# Fitting a nanobody to the bacterial acetylase RimI

The site on RimI, the ribosomal protein S18 acetylase, posed a mixed chemical problem. Leucine, proline and phenylalanine lay among lysines and glutamates across helices, strands and loops, so a binder had to cover nonpolar surface while accommodating nearby charges. All structures and binding outcomes here were computed, and none came from an experiment.

Target sequence: MLYLKRTDSDDPDFVAFVRLLDADLAIRDGEEHAFYAQYNKIDKIKYVVLAYEDGKALGCGAIKEYEPGTMEVKRMYVLPDSRGKGIASQVLAELEGWARELSYTRCILETGLKQPEAISLYKKNGYQLFPNYGQYAGVENSVCFEKMVN

Starting nanobody: QVQLQESGGGTVQPGGSLKLSCSAAPEFASNIALMGWFRQAPGQEREFVAGINLEVGRTYYADSVKGRFTISRDNAMNAVYLQMNSVKAEDTAVYYCAALAEGIVRRTYVVKRYWGQGTQVTVSS

Predicted structure:
């Protein structure tokens, strides 16, 4: 029933989800949105997964190389009316499988401390808290997760 | 309401060693998932030094301290230690213990970040 499509960041359905995600983050983050927005500028991303049911796009996620051997999970989003159905977990599993096929051994990500749905998703999918990385170092409203995917 | 308490700070000569410890209050300790050390020198941003994930025991180090500092925990998982070896003048800072604690409160997943009060380390001849 659920169809997972591997694509890239030029896919119109992914572009639409990024717009929805940015709007949702602006509402949740308030004044801090400008800080996170400077790090979420759209780059070309080669590894995007979209989830469909009956031809309707329901959610997305992406991975992008952070450093040799490590993929960063980015742009995880599921439509509000489609949440609670395991769609995000299936997208995440496909992205992790893709990372393994590309010979990456580790996935990392950041999410906001005030995003309990995202935090619960990653803990349920075997991610572990680890110290904030990169631009998130010293950002107290951010928490970071890692998973060995090899 | 002190949830994290550092000790072991002081003055040490360049090339010397010092051991810091951080104790977590017993009622708090069982909820800690990640624990570690940050430092802040005068006029600088607070920076990560070392950390340990208490569920799996994995350790993490800033590049500036790799090979010189070692983070460890006791068997009861109530405390962590920072063994500082081959110290340099640039290691002079206030060292803060930090923890991420997690739990479920009223069916809401909660993660909170906690800081100790800090302990001064001074590297001087």
């Amino acid at each position: 029933m659920l169809y997972l499509k591997r694509t890239d960041s030029d896919d119109p359905d992914f572009v639409a989800f990024v717009r929805l995600l940015d709007a949702d983050l602006a509402i949740r983050d308030g004044e801090e949105h400008a800080f996170y927005a400077q790090y979420n500028k759209i780059d070309k991303i080669k590894y995007v997964v979209l989830a469909y049911e009956d031809g309707k796009a329901l959610g997305c996620g992406a991975i992008k190389e952070y450093e040799p051997g490590t993929m960063e999970v980015k742009r995880m989003y599921v439509l509000p009316d489609s949440r609670g159905k395991g769609i995000a977990s299936q997208v995440l599993a496909e992205l992790e499988g893709w990372a393994r096929e590309l010979s990456y051994t580790r996935c990392i990500l950041e999410t906001g401390l005030k995003q309990p749905e995202a935090i619960s998703l990653y803990k349920k999918n075997g991610y572990q808290l680890f110290p904030n990385y990169g631009q998130y170092a010293g950002v107290e409203n951010s928490v970071c997760f890692e998973k060995m995917v090899n | 309401q002190v949830q994290l308490q550092e000790s072991g700070g002081g003055t040490v000569q360049p090339g010397g060693s010092l051991k810091l410890s951080c104790s977590a209050a017993p009622e708090f300790a069982s909820n800690i998932a990640l624990m570690g050390w940050f430092r802040q020198a005068p006029g600088q941003e607070r920076e990560f030094v070392a950390g340990i994930n208490l569920e799996v025991g994995r350790t993490y180090y800033a590049d500036s301290v790799k090979g010189r500092f070692t983070i460890s925990r006791d068997n009861a998982m109530n405390a962590v230690y920072l063994q500082m070896n081959s110290v340099k003048a640039e290691d002079t800072a206030v060292y803060y213990c930090a923890a991420l604690a997690e739990g479920i409160v009223r069916r809401t997943y909660v993660v909170k970040r906690y800081w100790g009060q800090g302990t001064q380390v001074t590297v001087s001849s």

Residues were numbered sequentially along each chain, without an antibody numbering scheme. All mutations were in the binder, each variant being made from and compared with the running best.

## 1. T108L

When it came to T108L, predicted binding got better. In CDR3, threonine had made no steady target contact, whereas leucine packed on RimI's helical P116 and E117, probably covering more nonpolar surface. Binder E102 also gained packing on target L129, while binder Y109 traded packing on target I119 for a backbone hydrogen bond to S120. This variant became the running best.

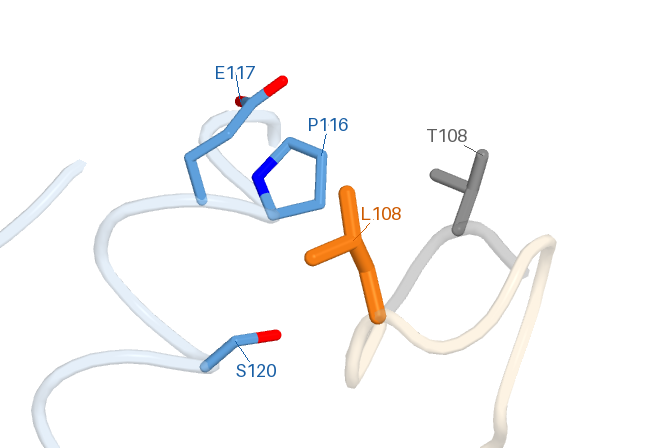
T108L beside target P116, E117 and S120, with the old binder laid onto the new pose; close-ups show old side chains in gray, new in orange and target residues in blue. Only one of the repeated predictions is pictured each time, with dashes for its possible hydrogen bonds; the text counts only contacts that most of the models share.

## 2. V56T

V56T left the nanobody an equally good binder in the prediction. This CDR2 position packed on target Q128 as either valine or the similarly shaped threonine, whose hydroxyl brought no evident benefit. Valine stayed.

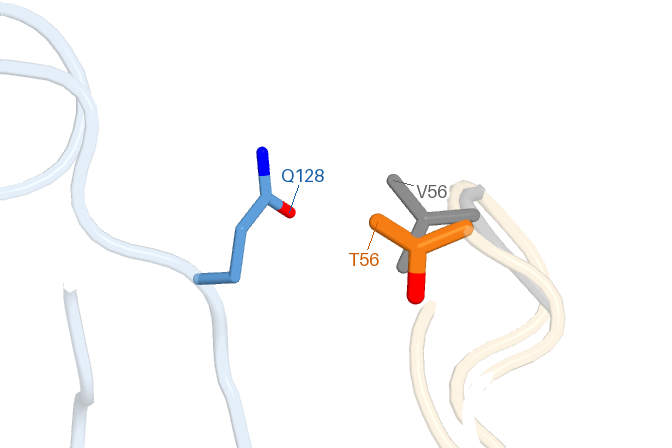
V56T beside target Q128.

## 3. V111I

Under V111I, modelled affinity held steady. Isoleucine kept this CDR3 position's packing on target L113 and I119 and extended it to L129 and V143. The added contacts did not translate into a gain, and the mutation was set aside.

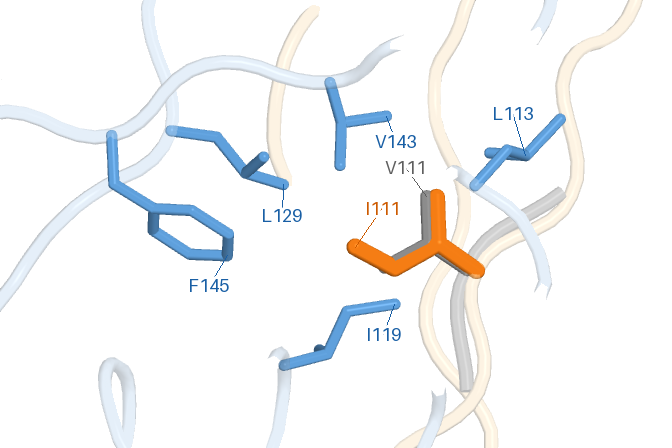
V111I with target L113, I119, L129, V143 and F145.

## 4. R58H, L108I, V111I

R58H, L108I and V111I together gave weaker computed binding. In CDR2, histidine gave up arginine's salt bridge to target E146. I108 held target P116 but not E117, and I111 again extended its packing. Binder Y109 swapped its bond to target S120 for packing on I119, and framework R46 lost a salt bridge to target E140. Since V111I alone had been neutral, suspicion fell on the other two mutations. None was kept.

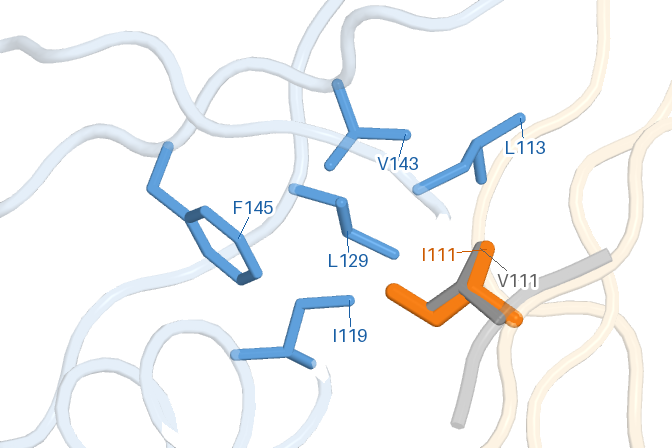
V111I with target L113, I119, L129, V143 and F145.

## 5. Y60H, L108M, Y109A

With Y60H, L108M and Y109A, the predicted interaction suffered badly. H60, in CDR2, kept tyrosine's packing on target F130 and P131 and its hydrogen bond to E146, but no longer packed on that glutamate. M108 matched leucine's contacts. A109 still bonded to target S120 through its backbone but fell short of K123, which also lost a salt bridge to binder E55. Shrinking two aromatic side chains was a plausible cause, though neither was isolated. The running best stood.

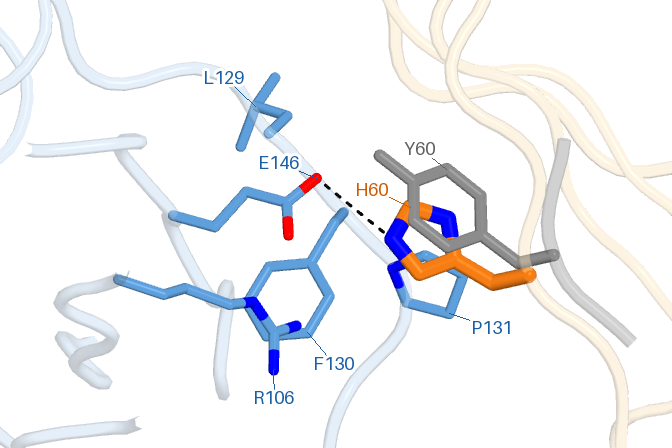
Y60H with target R106, L129, F130, P131 and E146.

## 6. E102M, G103R, Y109F

For E102M, G103R and Y109F, all in CDR3, predicted binding improved. Methionine gave up glutamate's salt bridge to target K123, kept packing on K123 and L129, and reached F145. Phenylalanine retained tyrosine's contacts with target S120 and K123 and added K124. Position 103 had no steady contact before or after. Lysine's long hydrocarbon stem may have suited the nonpolar replacements, but no mutation could be credited alone. All three entered the running best.

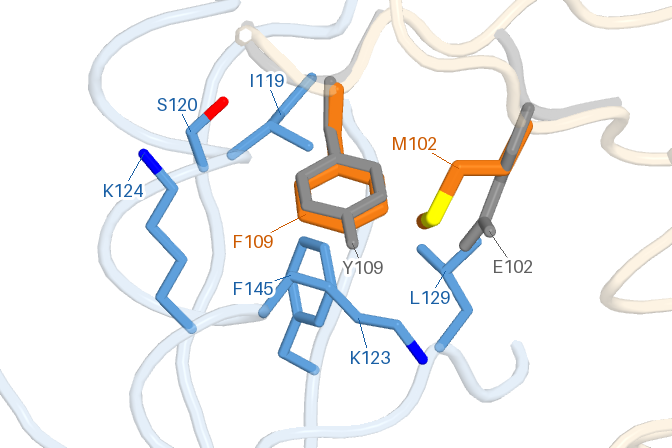
Y109F and E102M with target I119, S120, K123, K124, L129 and F145.

## 7. Y60V

Y60V left the nanobody a weaker predicted binder. Tyrosine had packed on target F130, P131 and E146 and hydrogen-bonded to E146, whereas valine reached only P131. New packing of binder R58 on that glutamate apparently could not compensate, and tyrosine stayed.

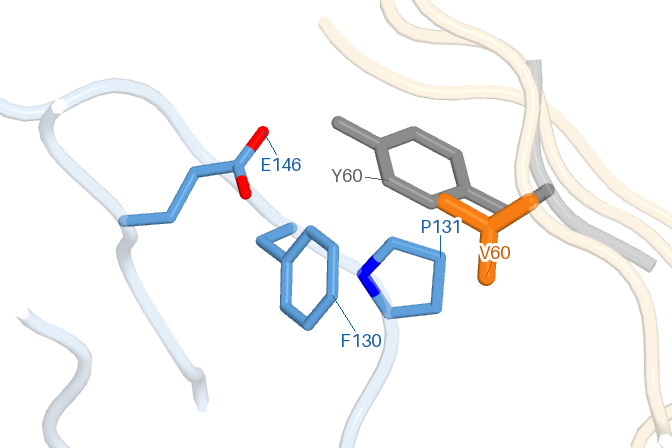
Y60V with target F130, P131 and E146.

## 8. V56A, R58Q, R113Y

Under V56A, R58Q and R113Y, computed affinity went down sharply. A56 only grazed target Q128, and neutral Q58 lost the salt bridge to target E146. In CDR3, R113 had hydrogen-bonded to the backbone of target E140 and S142; tyrosine instead packed on target L113 and E140. The lost polar contacts probably mattered, although their shares were unresolved. The variant was dropped.

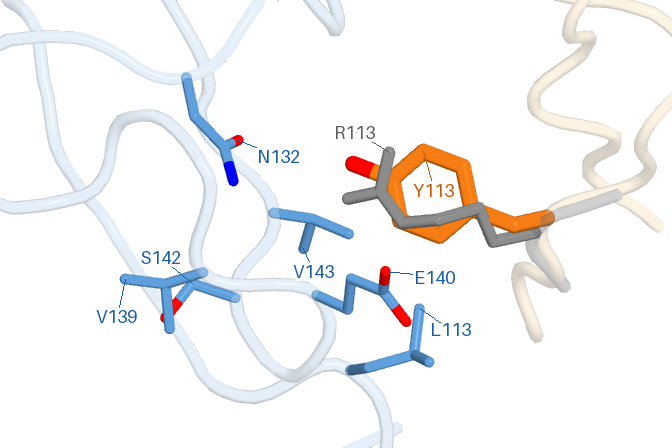
R113Y with target L113, N132, V139, E140, S142 and V143.

## 9. V56I

V56I gave essentially unaltered computed binding. Isoleucine packed on target Q128 as valine had, and binder N53 gained a hydrogen bond to the same glutamine. Extra bulk seemed to matter as little here as a hydroxyl had, and valine remained.

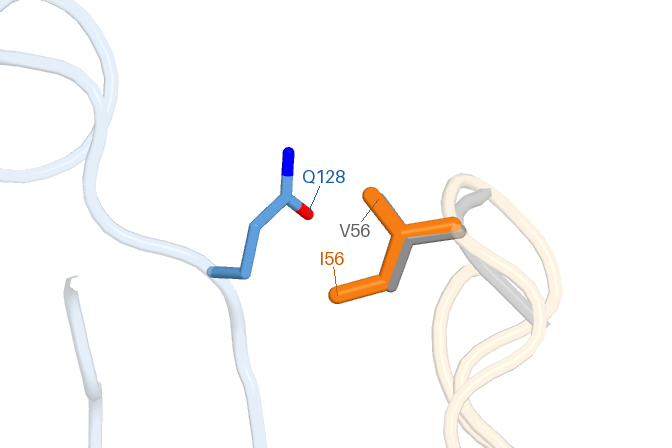
V56I beside target Q128.

## 10. L34Y, Y60K, L100K

With L34Y, Y60K and L100K, the modelled interaction suffered severely. No reliable pose emerged, so new contacts could not be assigned. Previously, CDR1's L34 had packed on target L129, F130 and P131, Y60 on the latter two, and CDR3's L100 on target L129 and V143. A larger ring and two charges may have been incompatible with this nonpolar patch. Nothing was carried forward.

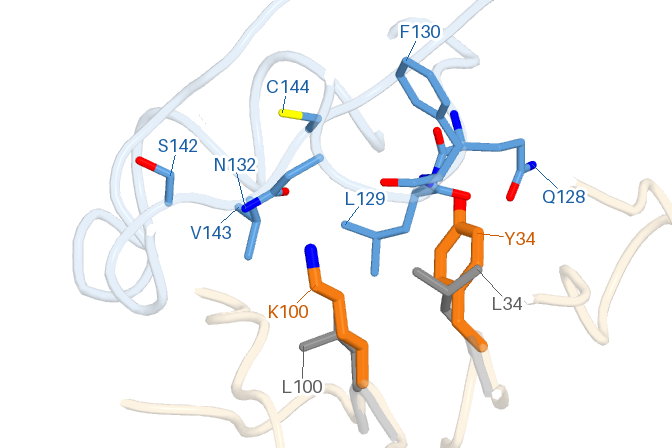
L34Y and L100K laid onto the earlier design's pose, with target Q128, L129, F130, N132, S142, V143 and C144.

## 11. E55V, R58S, Y60I

When it came to E55V, R58S and Y60I, predicted binding got far worse. Again the pose was too uncertain to interpret. The mutations removed the CDR2 groups that had bonded to RimI: E55's carboxylate from target K123 and Q128, and R58's guanidinium and Y60's hydroxyl from target E146. Their combined loss was a likely explanation, and the running best stood.

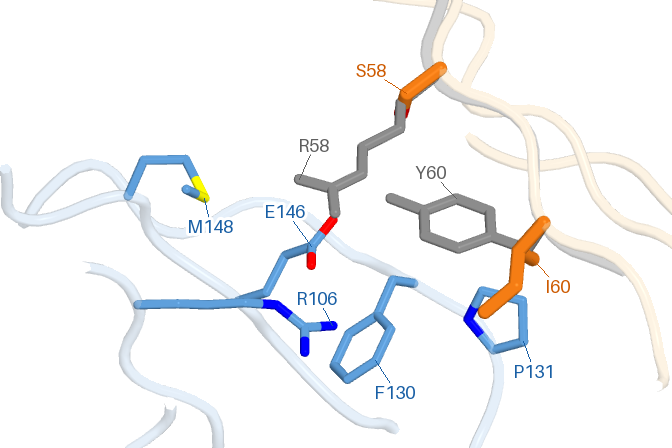
Y60I and R58S laid onto the earlier design's pose, with target R106, F130, P131, E146 and M148.

## 12. Y60S

Y60S made the nanobody a weaker binder in the model. Like valine, serine touched only target P131, while binder R58 gained packing on target E146. A hydroxyl on so short a side chain did not restore the hydrogen bond, suggesting that tyrosine's reach and ring mattered. Tyrosine was retained.

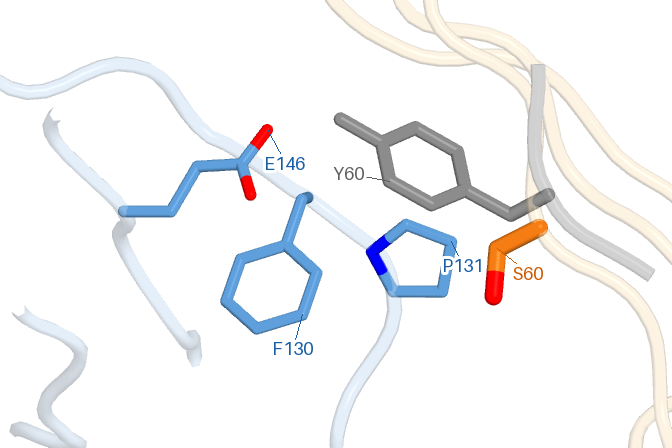
Y60S with target F130, P131 and E146.

## 13. R58W, M102D, L108Q

Under R58W, M102D and L108Q, predicted affinity fell steeply. W58 packed on target E146 and M148 in place of the salt bridge. D102 formed a salt bridge with target K123 but lost methionine's packing, and Q108 held target P116 without E117. The new ion pair apparently could not offset these losses, and the variant was discarded.

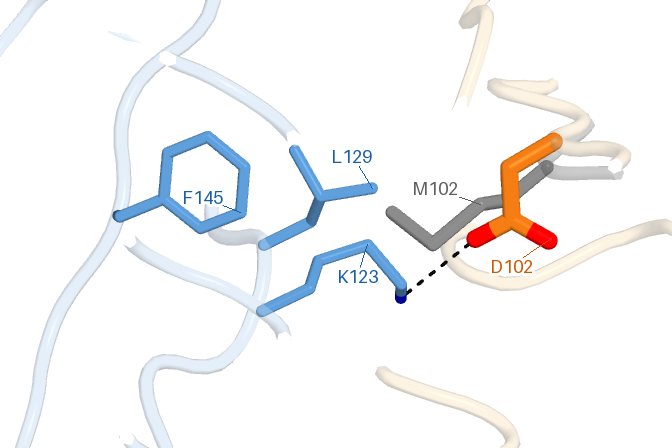
M102D with target K123, L129 and F145.

## 14. R58H, V111W, R113K

R58H, V111W and R113K gave much weaker computed binding. H58 scarcely met target E146. K113 kept the hydrogen bond to target S142's backbone but bonded to V139 instead of E140, which gained a hydrogen bond from framework W115. W111 left target L113, kept I119 and reached K123 and L129. Binder M102 lost its packing on those last two, and binder L34 lost target L129, so tryptophan may have crowded its neighbours. None was kept.

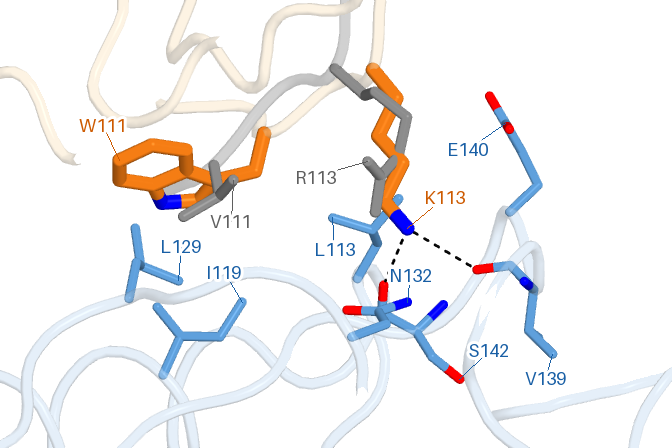
R113K and V111W with target L113, I119, L129, N132, V139, E140 and S142.

## 15. E55N, V56T, V111I

With E55N, V56T and V111I, the predicted interaction was largely unaffected. Asparagine lost glutamate's salt bridge to target K123 and hydrogen bond to Q128, while T56 and I111 made the contacts seen earlier. Both had been neutral alone, suggesting that E55's bonds contributed little. The running best was unchanged.

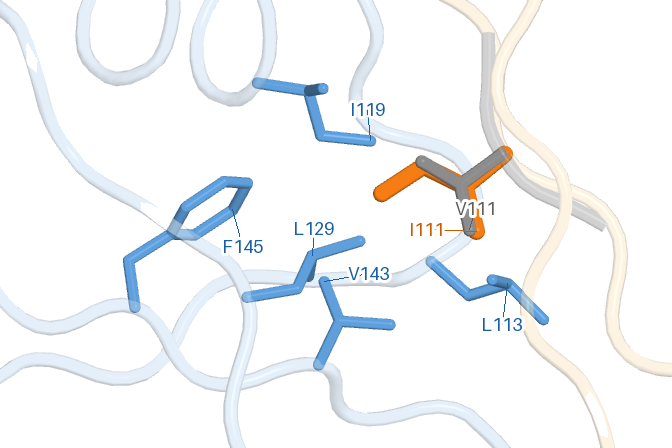
V111I with target L113, I119, L129, V143 and F145.

## 16. N53Y

For N53Y, predicted binding got far worse. In CDR2, tyrosine kept asparagine's hydrogen bond to the backbone of target L129 and added packing there. Elsewhere, binder V111, R113 and W115 gained contacts, but E55 lost target K123, L108 lost target E117, and R113 lost target E140's backbone. The ring may have shifted the interface, though the contacts did not explain so large a drop. Asparagine stayed.

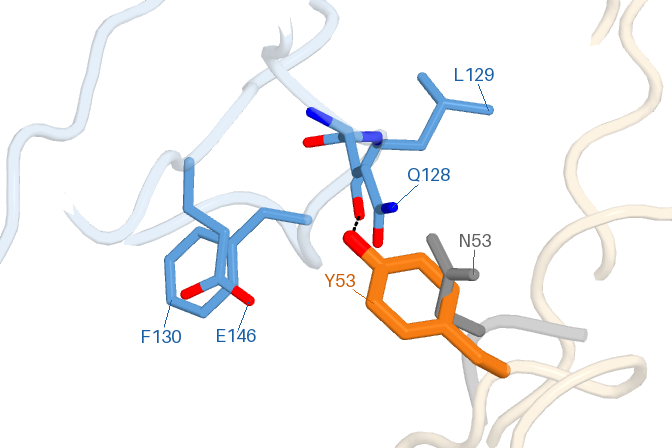
N53Y with target Q128, L129, F130 and E146.

## What the predictions favored against RimI

The overall best was variant 6, carrying T108L, E102M, G103R and Y109F. It had a confidently modelled interface and far better predicted binding than the start.

Final nanobody: QVQLQESGGGTVQPGGSLKLSCSAAPEFASNIALMGWFRQAPGQEREFVAGINLEVGRTYYADSVKGRFTISRDNAMNAVYLQMNSVKAEDTAVYYCAALAMRIVRRLFVVKRYWGQGTQVTVSS

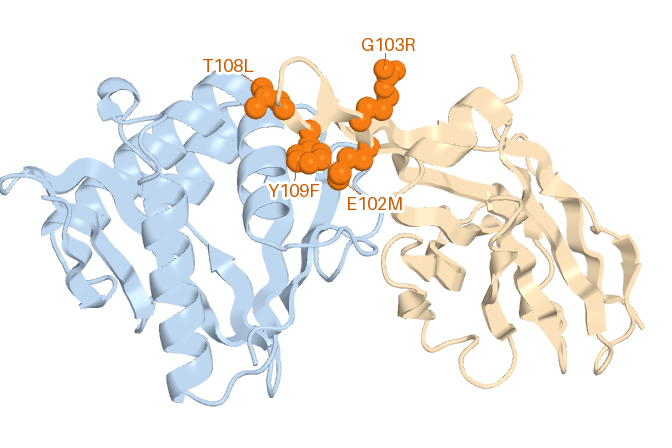
The final complex, with RimI in pale blue, the nanobody in pale orange and side chains differing from the start as orange spheres.

The predictions favored nonpolar CDR3 side chains against RimI's helical face. Leucine at binder position 108, on target P116 and E117, was the only isolated gain. Methionine at 102 and phenylalanine at 109, around target K123, helped as a set with R103. Binder L34 and L100 covered the patch around target L129.

In CDR2, the predictions favored tyrosine at 60, spanning target F130, P131 and E146, and compact asparagine at 53. Arginines at binder positions 58 and 113, facing target E146 and the backbone of E140 and S142, also appeared worth keeping, although they were only replaced in combinations. Positions 55, 56 and 111 tolerated conservative changes.

The clearest things to avoid were short side chains at 60 and tyrosine at 53. Combined mutations also argued, less firmly, against lysine over the nonpolar patch, aspartate at 102, alanine at 109 and tryptophan at 111.